Researcher: The target is a 7,8-dihydroneopterin aldolase from a Chthoniobacterales bacterium, with this sequence: MSHPAEIGDAIHIQDLELAGRVGVPDEERAKPQRLTLSITIWPSGGFRQLDDELGKTVNYAEVCREVKHFVSGRTDRLIETLAEEIAAELLRRFPIAQVRLELRKFVLPDAKHVAVRITRPPAKK

The starting binder is a nanobody: QVQLQESGGGLVQAGGSLRLSCAVSGITFSDYWFYWYRQAPGKQRELVAIILTDGFTIYADSAKGRFTISRDNTKNTVYLQMDNLKPEDTAVYYCNAYDGPRDYWGQGTQVTVSS

Structure prediction before any mutation:
Amino acid sequence: MSHPAEIGDAIHIQDLELAGRVGVPDEERAKPQRLTLSITIWPSGGFRQLDDELGKTVNYAEVCREVKHFVSGRTDRLIETLAEEIAAELLRRFPIAQVRLELRKFVLPDAKHVAVRITRPPAKK
Amino acid sequence: QVQLQESGGGLVQAGGSLRLSCAVSGITFSDYWFYWYRQAPGKQRELVAIILTDGFTIYADSAKGRFTISRDNTKNTVYLQMDNLKPEDTAVYYCNAYDGPRDYWGQGTQVTVSS
């Protein structure tokens, strides 16, 4: 199976609220809409050998702050694109071996949400 | 019954300051995002500022550096502090409560900035 990311030491952030200008119609992008993002982070070094030092792990408060600022500055048409760009930014900014995202949008009248889920880099065979 | 009641508008000289308030009832205040919008005569309603449930704020370019949105969850009140006001800030200002599927509007408060 191509899901080894669910086995290692991880930090999980559940339902981080984001204001995003996202959507195919121009009208949908005009008002920042509510999105939620769940993030699972596999740090490059894991949790062993941290010596109780913040600098040896991924600072999840900084992750949340960076994601909020990153998303607030964007106008993407697709939530798939936004999810890709968030994953790329997190991998660039933090010592992360792998990140999994679930990005949710609340625009459908007959569903609680629509979500996209990605894992980056993709799991290898 | 959801109610959003704006107050604090009025006439002010250019360069002056006003603080708008939006008193909210009938919802679980802490679950909602709040927006300030404004509409000048003959113009489209435009975003001014947003405050999320956790206090994170977003500003339109026209408001950055001059306006500050805030919320007081103990008083169920949203504020807009407006400093260095300009004649082009003249508009009706609206408070808007939003949680994704639901969207409630106040009646608005007039702000008039004279030169």
């Amino acid at each position: 199976m191509s899901h080894p990311a669910e086995i290692g030491d991880a930090i999980h952030i559940q339902d981080l609220e984001l204001a995003g200008r996202v959507g195919v119609p121009d009208e949908e992008r005009a008002k920042p809409q509510r999105l939620t993002l769940s993030i699972t982070i596999w740090p490059s070094g894991g949790f062993r050998q941290l010596d109780d030092e913040l600098g040896k792990t991924v600072n999840y408060a900084e992750v949340c702050r960076e994601v909020k600022h990153f998303v607030s500055g964007r106008t993407d048409r697709l939530i798939e694109t936004l999810a890709e760009e968030i994953a790329a930014e997190l991998l660039r900014r933090f010592p992360i071996a792998q990140v999994r995202l679930e990005l949710r949008k609340f625009v459908l009248p007959d569903a609680k949400h629509v979500a996209v889920r990605i894992t980056r880099p993709p799991a290898k065979k | 019954q959801v109610q959003l009641q704006e107050s604090g508008g009025g006439l002010v000289q250019a360069g002056g300051s006003l603080r708008l308030s939006c008193a909210v009832s009938g919802i679980t205040f802490s679950d909602y995002w709040f927006y300030w919008y404004r509409q000048a005569p003959g113009k489209q309603r435009e975003l001014v500022a947003i405050i999320l449930t956790d206090g994170f704020t977003i500003y339109a370019d026209s408001a950055k550096g001059r306006f500050t949105i805030s919320r007081d969850n103990t008083k169920n009140t949203v504020y807009l502090q407006m400093d260095n006001l300009k004649p082009e800030d003249t508009a009706v200002y609206y408070c808007n409560a939003y949680d994704g599927p639901r969207d409630y509007w106040g009646q608005g408060t007039q702000v008039t900035v004279s030169s």

How does it sit on the target?

Modeller: It has no reliably predicted position. All structures and binding changes here are computed, not measured, and reflect how a structure prediction model rates each variant's interface. Numbering runs sequentially along each chain, with no antibody scheme, and substitutions are always in the binder.

Researcher: The first trial combines Y35N in CDR1 with L52E and F56K in CDR2. What happens?

Modeller: None of the old residues has a dependable contact. Computed binding goes down, and the variant's position is also uncertain, so contacts cannot explain the drop. The start remains the best design so far.

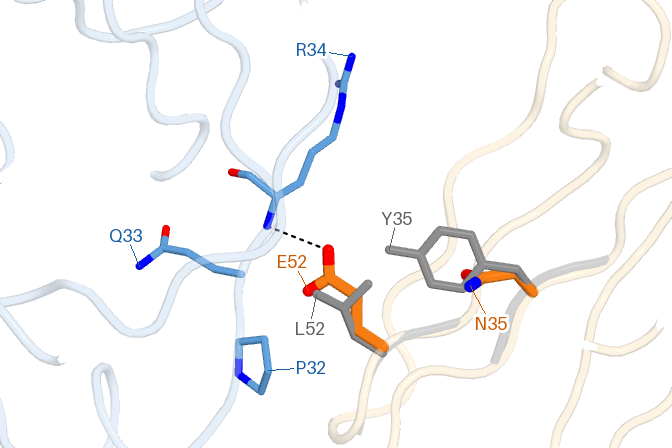
Y35N and L52E near target P32, Q33 and R34, with the old binder laid onto the new pose, old side chains gray, new ones orange and target residues blue. Throughout, dashed lines are the polar contacts of just the one model drawn; the text counts only contacts that most of the models share.

Researcher: What about W33I and Y35F in CDR1, with I50Y in CDR2?

Modeller: These also begin without defined contacts. Predicted affinity rises, and a pose emerges. Binder I33 lies against target E17, and binder F35 against target P32. Binder Y50 touches target A19 and P32 and hydrogen-bonds to the A19 backbone. Aromatic rings plausibly suit this small, nonpolar patch, though no substitution can take the credit alone. All three are carried forward.

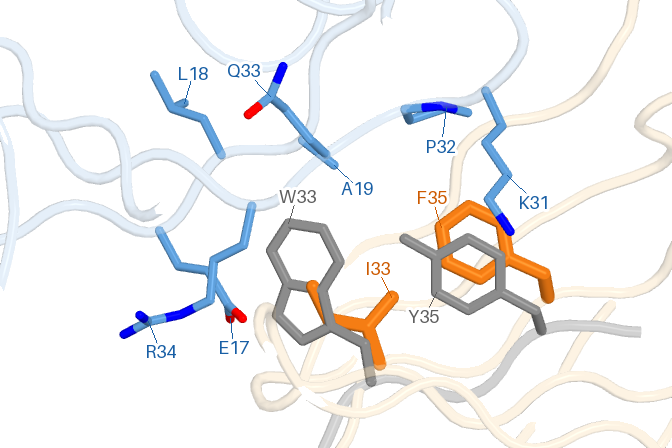
W33I and Y35F beside target E17, A19, P32 and R34.

Researcher: On that design, what do F35L, D54N and Y98R do?

Modeller: Binder F35 rests on target P32. Binder D54 forms a salt bridge with target K68, while lying near the like-charged E17. Binder Y98, in CDR3, leans on target Q33 and R34 and hydrogen-bonds to the R34 backbone. Computed binding goes down sharply, leaving no trustworthy pose. Losing the salt bridge or placing arginine near target R34 could each contribute.

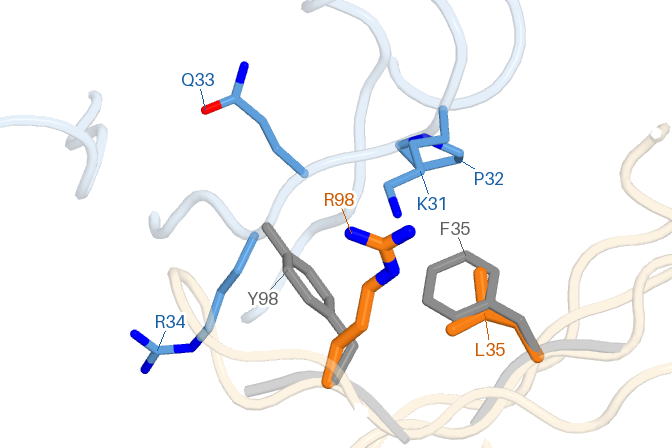
Y98R and F35L near target K31, P32, Q33 and R34, with the variant laid onto the earlier design's pose.

Researcher: And D54S with Y98P?

Modeller: Again these replace the binder's partner for target K68 and its ring against target Q33 and R34. The pair is predicted to be strongly deleterious, and the placement becomes unreliable. Serine cannot supply the charge, and proline may distort CDR3, but their effects are not separable.

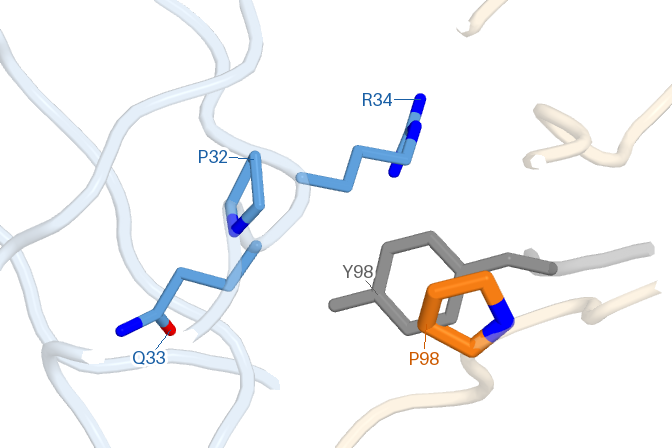
Y98P near target P32, Q33 and R34.

Researcher: How does F35Y fare alongside T53S?

Modeller: Binder F35 touches target P32, while binder T53, in CDR2, sits against target E17 and hydrogen-bonds to it through backbone and side chain. The trial is predicted to be roughly neutral. Binder Y35 adds a hydrogen bond to the target P32 backbone, and binder S53 keeps the bonds to target E17 but loses the snug contact. Binder Y98 also lets go of target R34. Gains and losses may cancel, and neither substitution is kept.

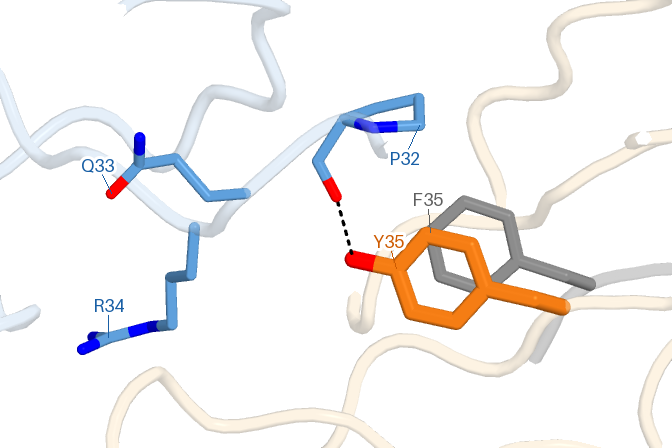
F35Y beside target P32, Q33 and R34.

Researcher: Next, F34M in CDR1 and D99N in CDR3?

Modeller: Binder F34 has no consistent target contact, and binder D99 only grazes target R34. Together they are predicted to boost binding. The new residues touch no more than the old, but binder W105, in the framework, now meets target K31. The effect may be indirect, through loop shape or overall charge. Both join the best design so far.

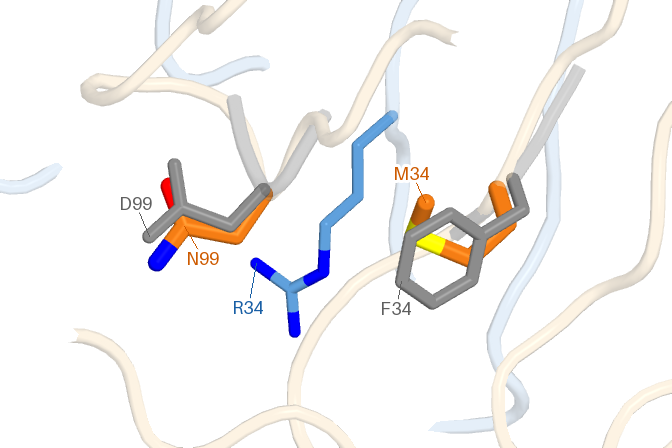
D99N and F34M, shown with target R34.

Researcher: What if F56Y adds a hydroxyl and Y98F removes one?

Modeller: Binder F56 lies along a target helix at R65, K68 and H69, and binder Y98 still contacts target Q33 and R34, including the R34 backbone. Predicted affinity falls steeply, with no dependable pose left. Chemically modest as they are, either or both could be responsible.

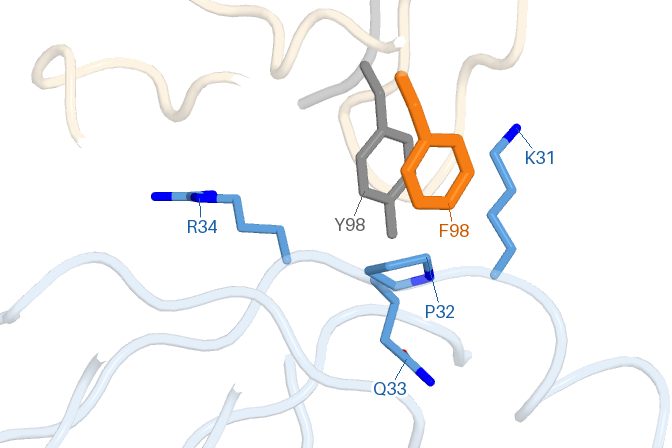
Y98F near target K31, P32, Q33 and R34.

Researcher: Suppose F56Y comes with N96K and N99S instead.

Modeller: Besides binder F56 on the helix, that changes binder N96, which hydrogen-bonds to target K31, and binder N99, which brushes target R34. Computed binding goes down heavily, and the docking is uncertain. A lysine facing target K31 would probably be repelled. F56Y is shared with the previous trial, which makes it suspect without isolating it.

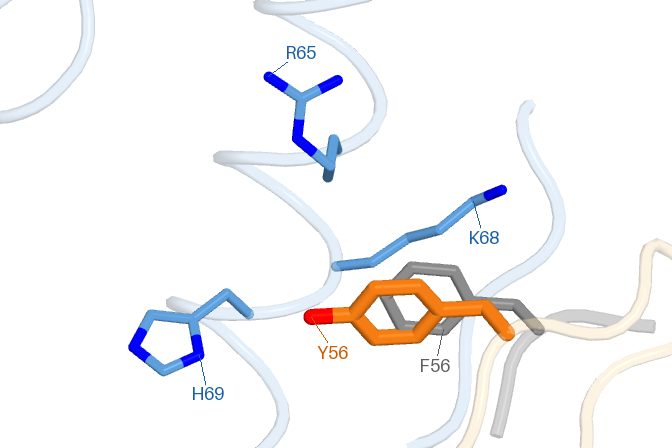
F56Y beside target R65, K68 and H69.

Researcher: What comes of F35Y, Y50I and N99L?

Modeller: Binder F35 and Y50 both touch target P32, Y50 also contacts and hydrogen-bonds to target A19, and binder N99 skims target R34. The set is predicted to diminish binding greatly, and no clear pose survives. Since F35Y was tolerated in another combination, Y50I is a likelier cause: isoleucine has neither ring nor hydroxyl. N99L could contribute too.

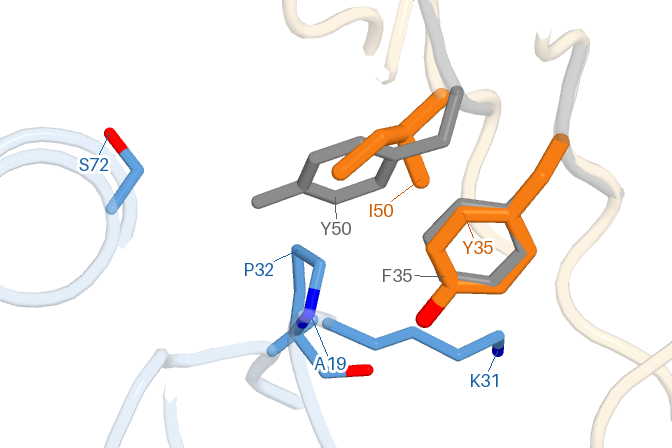
Y50I and F35Y near target A19, K31, P32 and S72, with the variant laid onto the earlier design's pose.

Researcher: And I33L, Y50M and G100S?

Modeller: Binder I33 sits against target E17 and R34, binder Y50 spans target A19 and P32, and binder G100 is only lightly in touch with target R34. Predicted affinity falls a long way. Binder L33 shifts to target A19 and Q33, binder M50 keeps only target P32, and binder S100 grazes target Q33 and V107. Binder L52 trades target K68 for L18 and A19, binder T53 loses its backbone bond to target E17, and binder Y37 leaves target K31. The interface seems to slip, perhaps partly because methionine cannot replace tyrosine's hydrogen bond.

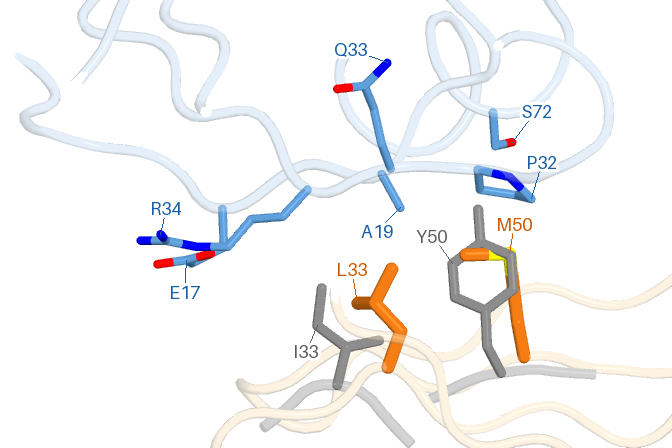
I33L and Y50M among target E17, A19, P32, Q33 and R34.

Researcher: How about I33F, F35Y and Y98D?

Modeller: The old binder residues touch target E17 and R34, P32, and Q33 and R34, respectively. This trial is predicted to be deleterious. Binder F33 extends its reach to target L18 and A19, binder Y35 bonds to the target P32 backbone, and binder D98 forms a salt bridge with target K31. However, binder Y50 and T53 lose their hydrogen bonds to target A19 and E17. The bulkier ring at 33 may push CDR2 off that strand, at a cost the new contacts do not repay.

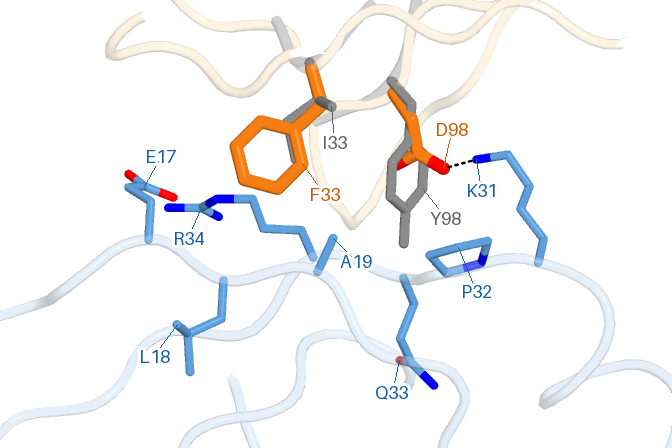
I33F and Y98D among target E17, L18, A19, K31, Q33 and R34.

Researcher: What do the predictions say for L52F, F56R and G100T?

Modeller: Binder L52 nestles against target E17 and K68, binder F56 covers the helix, and binder G100 skims target R34. Computed binding goes down a great deal, and the binder has no settled position. Arginine near target R65 and K68 would bring like charges together, although the added bulk at 52 or 100 could also matter.

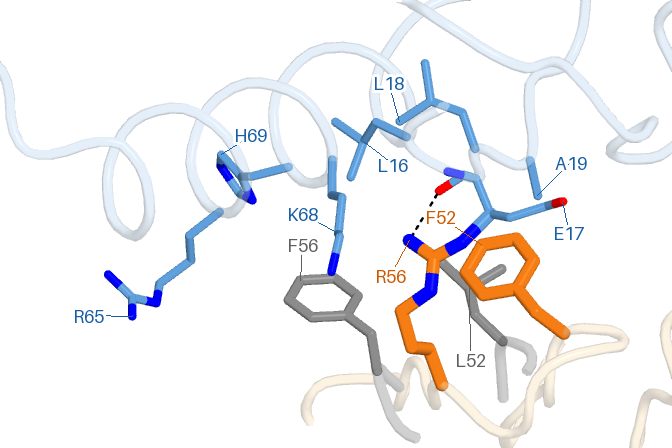
L52F and F56R near target E17, R65, K68 and H69.

Researcher: And I33Y with F56T?

Modeller: Binder I33 contacts target E17 and R34, and binder F56 contacts target R65, K68 and H69. Predicted affinity falls dramatically, without a credible pose. Tyrosine may crowd the target strands, while threonine may be too small to cover the helix.

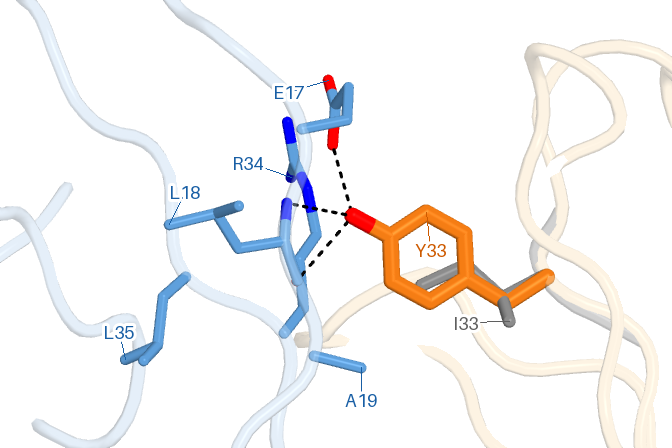
I33Y near target E17, L18, A19 and R34.

Researcher: Within CDR3, what about G100S and D103G?

Modeller: Binder G100 and D103 make only glancing contact with target R34 and K31, respectively. The pair is predicted to diminish binding severely, and the pose becomes doubtful. Such faint contacts hardly explain that, but moving a glycine could change the loop's shape.

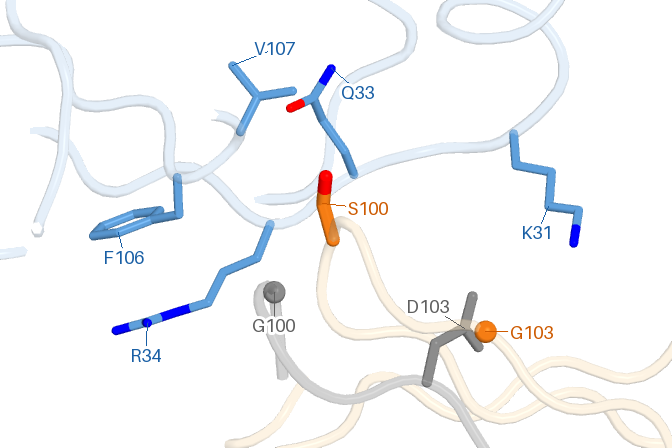
G100S and D103G near target K31, Q33, R34 and V107.

Researcher: What does D103G do alone?

Modeller: It removes that same binder aspartate at the fringe of target K31. Computed binding again goes down sharply, with no reliable placement, so G100S is not needed for the loss. The negative charge may attract the lysine even without close contact, or the side chain may steady CDR3.

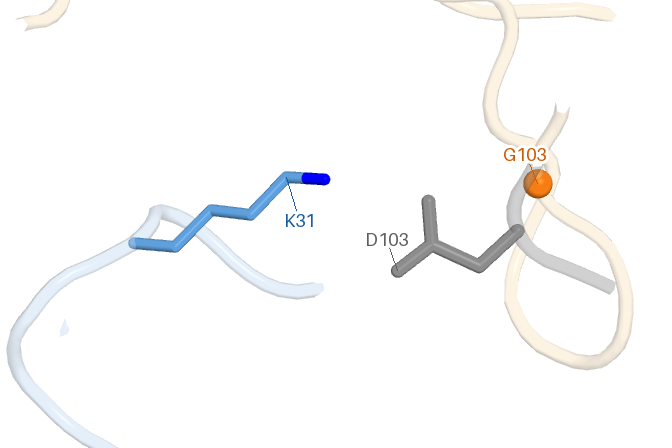
D103G near target K31.

Researcher: And F56I by itself?

Modeller: It replaces the binder ring lying across target R65, K68 and H69. The substitution is predicted to be highly deleterious, and the pose is no longer well defined. Being hydrophobic is evidently not enough. A flat ring probably fits these long side chains and the histidine better, though the variants carrying tyrosine suggest that not just any ring will do.

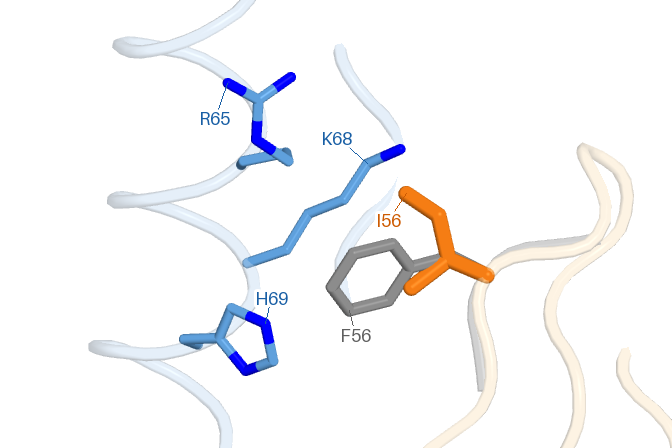
F56I beside target R65, K68 and H69, with the variant laid onto the earlier design's pose.

Researcher: What about Y98I alone?

Modeller: Binder Y98 leans on target Q33 and R34 and hydrogen-bonds to the R34 backbone. Predicted affinity rises. Binder I98 keeps only the contact with target Q33, so that hydrogen bond is dispensable here. In this design, binder D103 forms a salt bridge with target K31. A compact, branched side chain may let CDR3 settle better, though its own contacts do not explain the gain. Y98I is carried forward.

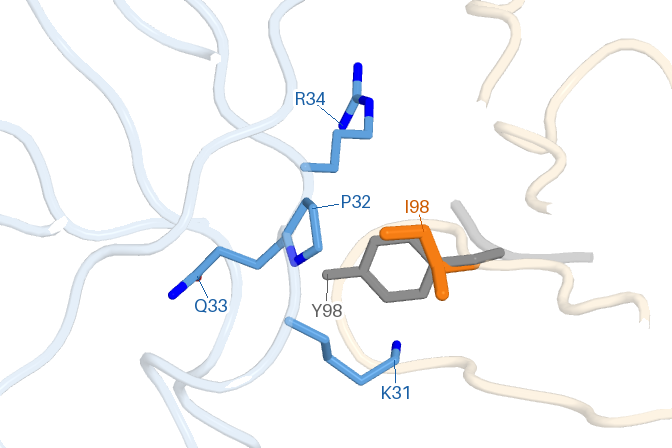
Y98I beside target K31, P32, Q33 and R34.

Researcher: With that in place, what does D103A do?

Modeller: Binder D103 is now paired with target K31. Replacing it is predicted to diminish binding substantially. Binder A103 makes no lasting contact, and binder N96 loses its hydrogen bond to target K31 too. With both glycine and alanine faring poorly, the likely requirement is the carboxylate, which may hold the lysine in place for its other partners.

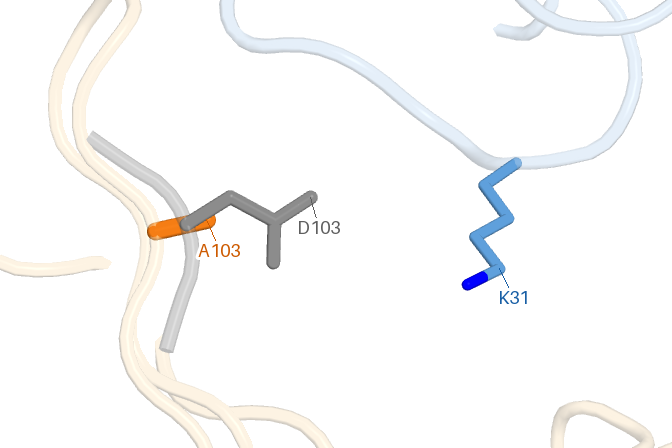
D103A near target K31.

Researcher: And Y50R?

Modeller: In the best design so far, binder Y50 rests against target A19 and hydrogen-bonds to its backbone. Computed binding goes down steeply, and no convincing pose remains. Arginine can donate hydrogen bonds, but it is flexible and charged. Together with the isoleucine and methionine variants, this suggests the site prefers a rigid ring that positions a hydroxyl.

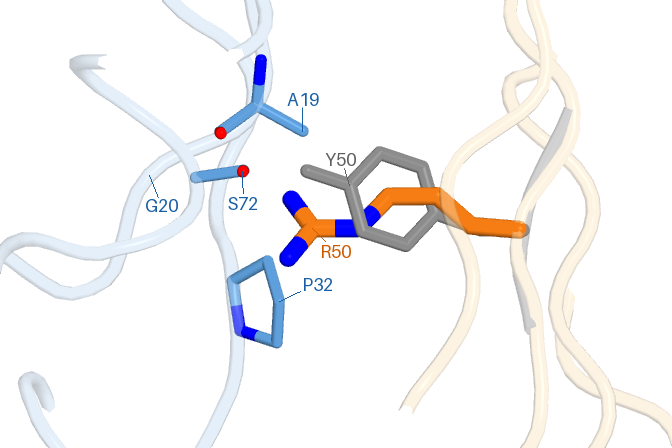
Y50R near target A19, G20, P32 and S72, with the variant laid onto the earlier design's pose.

Researcher: Which design is best overall?

Modeller: The one carrying W33I, F34M, Y35F, I50Y, Y98I and D99N. Its predicted binding is far better than the start's, although its interface is modelled with only moderate confidence. Its sequence is: QVQLQESGGGLVQAGGSLRLSCAVSGITFSDYIMFWYRQAPGKQRELVAYILTDGFTIYADSAKGRFTISRDNTKNTVYLQMDNLKPEDTAVYYCNAINGPRDYWGQGTQVTVSS

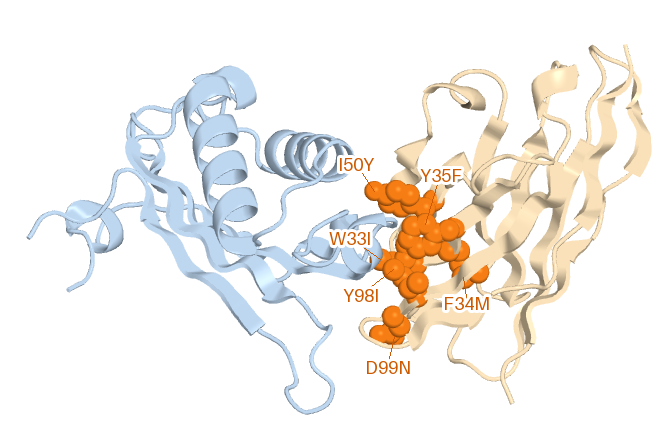
The whole final complex, with the target pale blue, the binder pale orange and side chains that differ from the start as orange spheres.

Researcher: So what does this target want from a binder?

Modeller: The predictions favor a binder that engages three neighboring patches. Along the strand bearing target E17 and A19, they favor tyrosine at binder 50 for the backbone hydrogen bond, a small hydroxyl side chain at 53, and isoleucine at 33.

On the target helix, they favor phenylalanine at binder 56 across R65, K68 and H69. Binder L52 and D54 meet target K68, and binder I58 rests against target H69 and S72.

Around target K31, they favor aspartate at binder 103, supported by binder N96, Y37 and W105. Nearby, an aromatic ring at binder 35 suits target P32, and isoleucine at binder 98 suits target Q33.

Single substitutions give the firmest evidence, arguing for I98 and against replacing Y50, F56 or D103. More tentatively, the predictions disfavor large rings at 33, removing the charge at 54, and adding positive residues opposite the target's lysines and arginines. They also caution against chasing new contacts at the expense of the hydrogen bonds to target E17 and A19.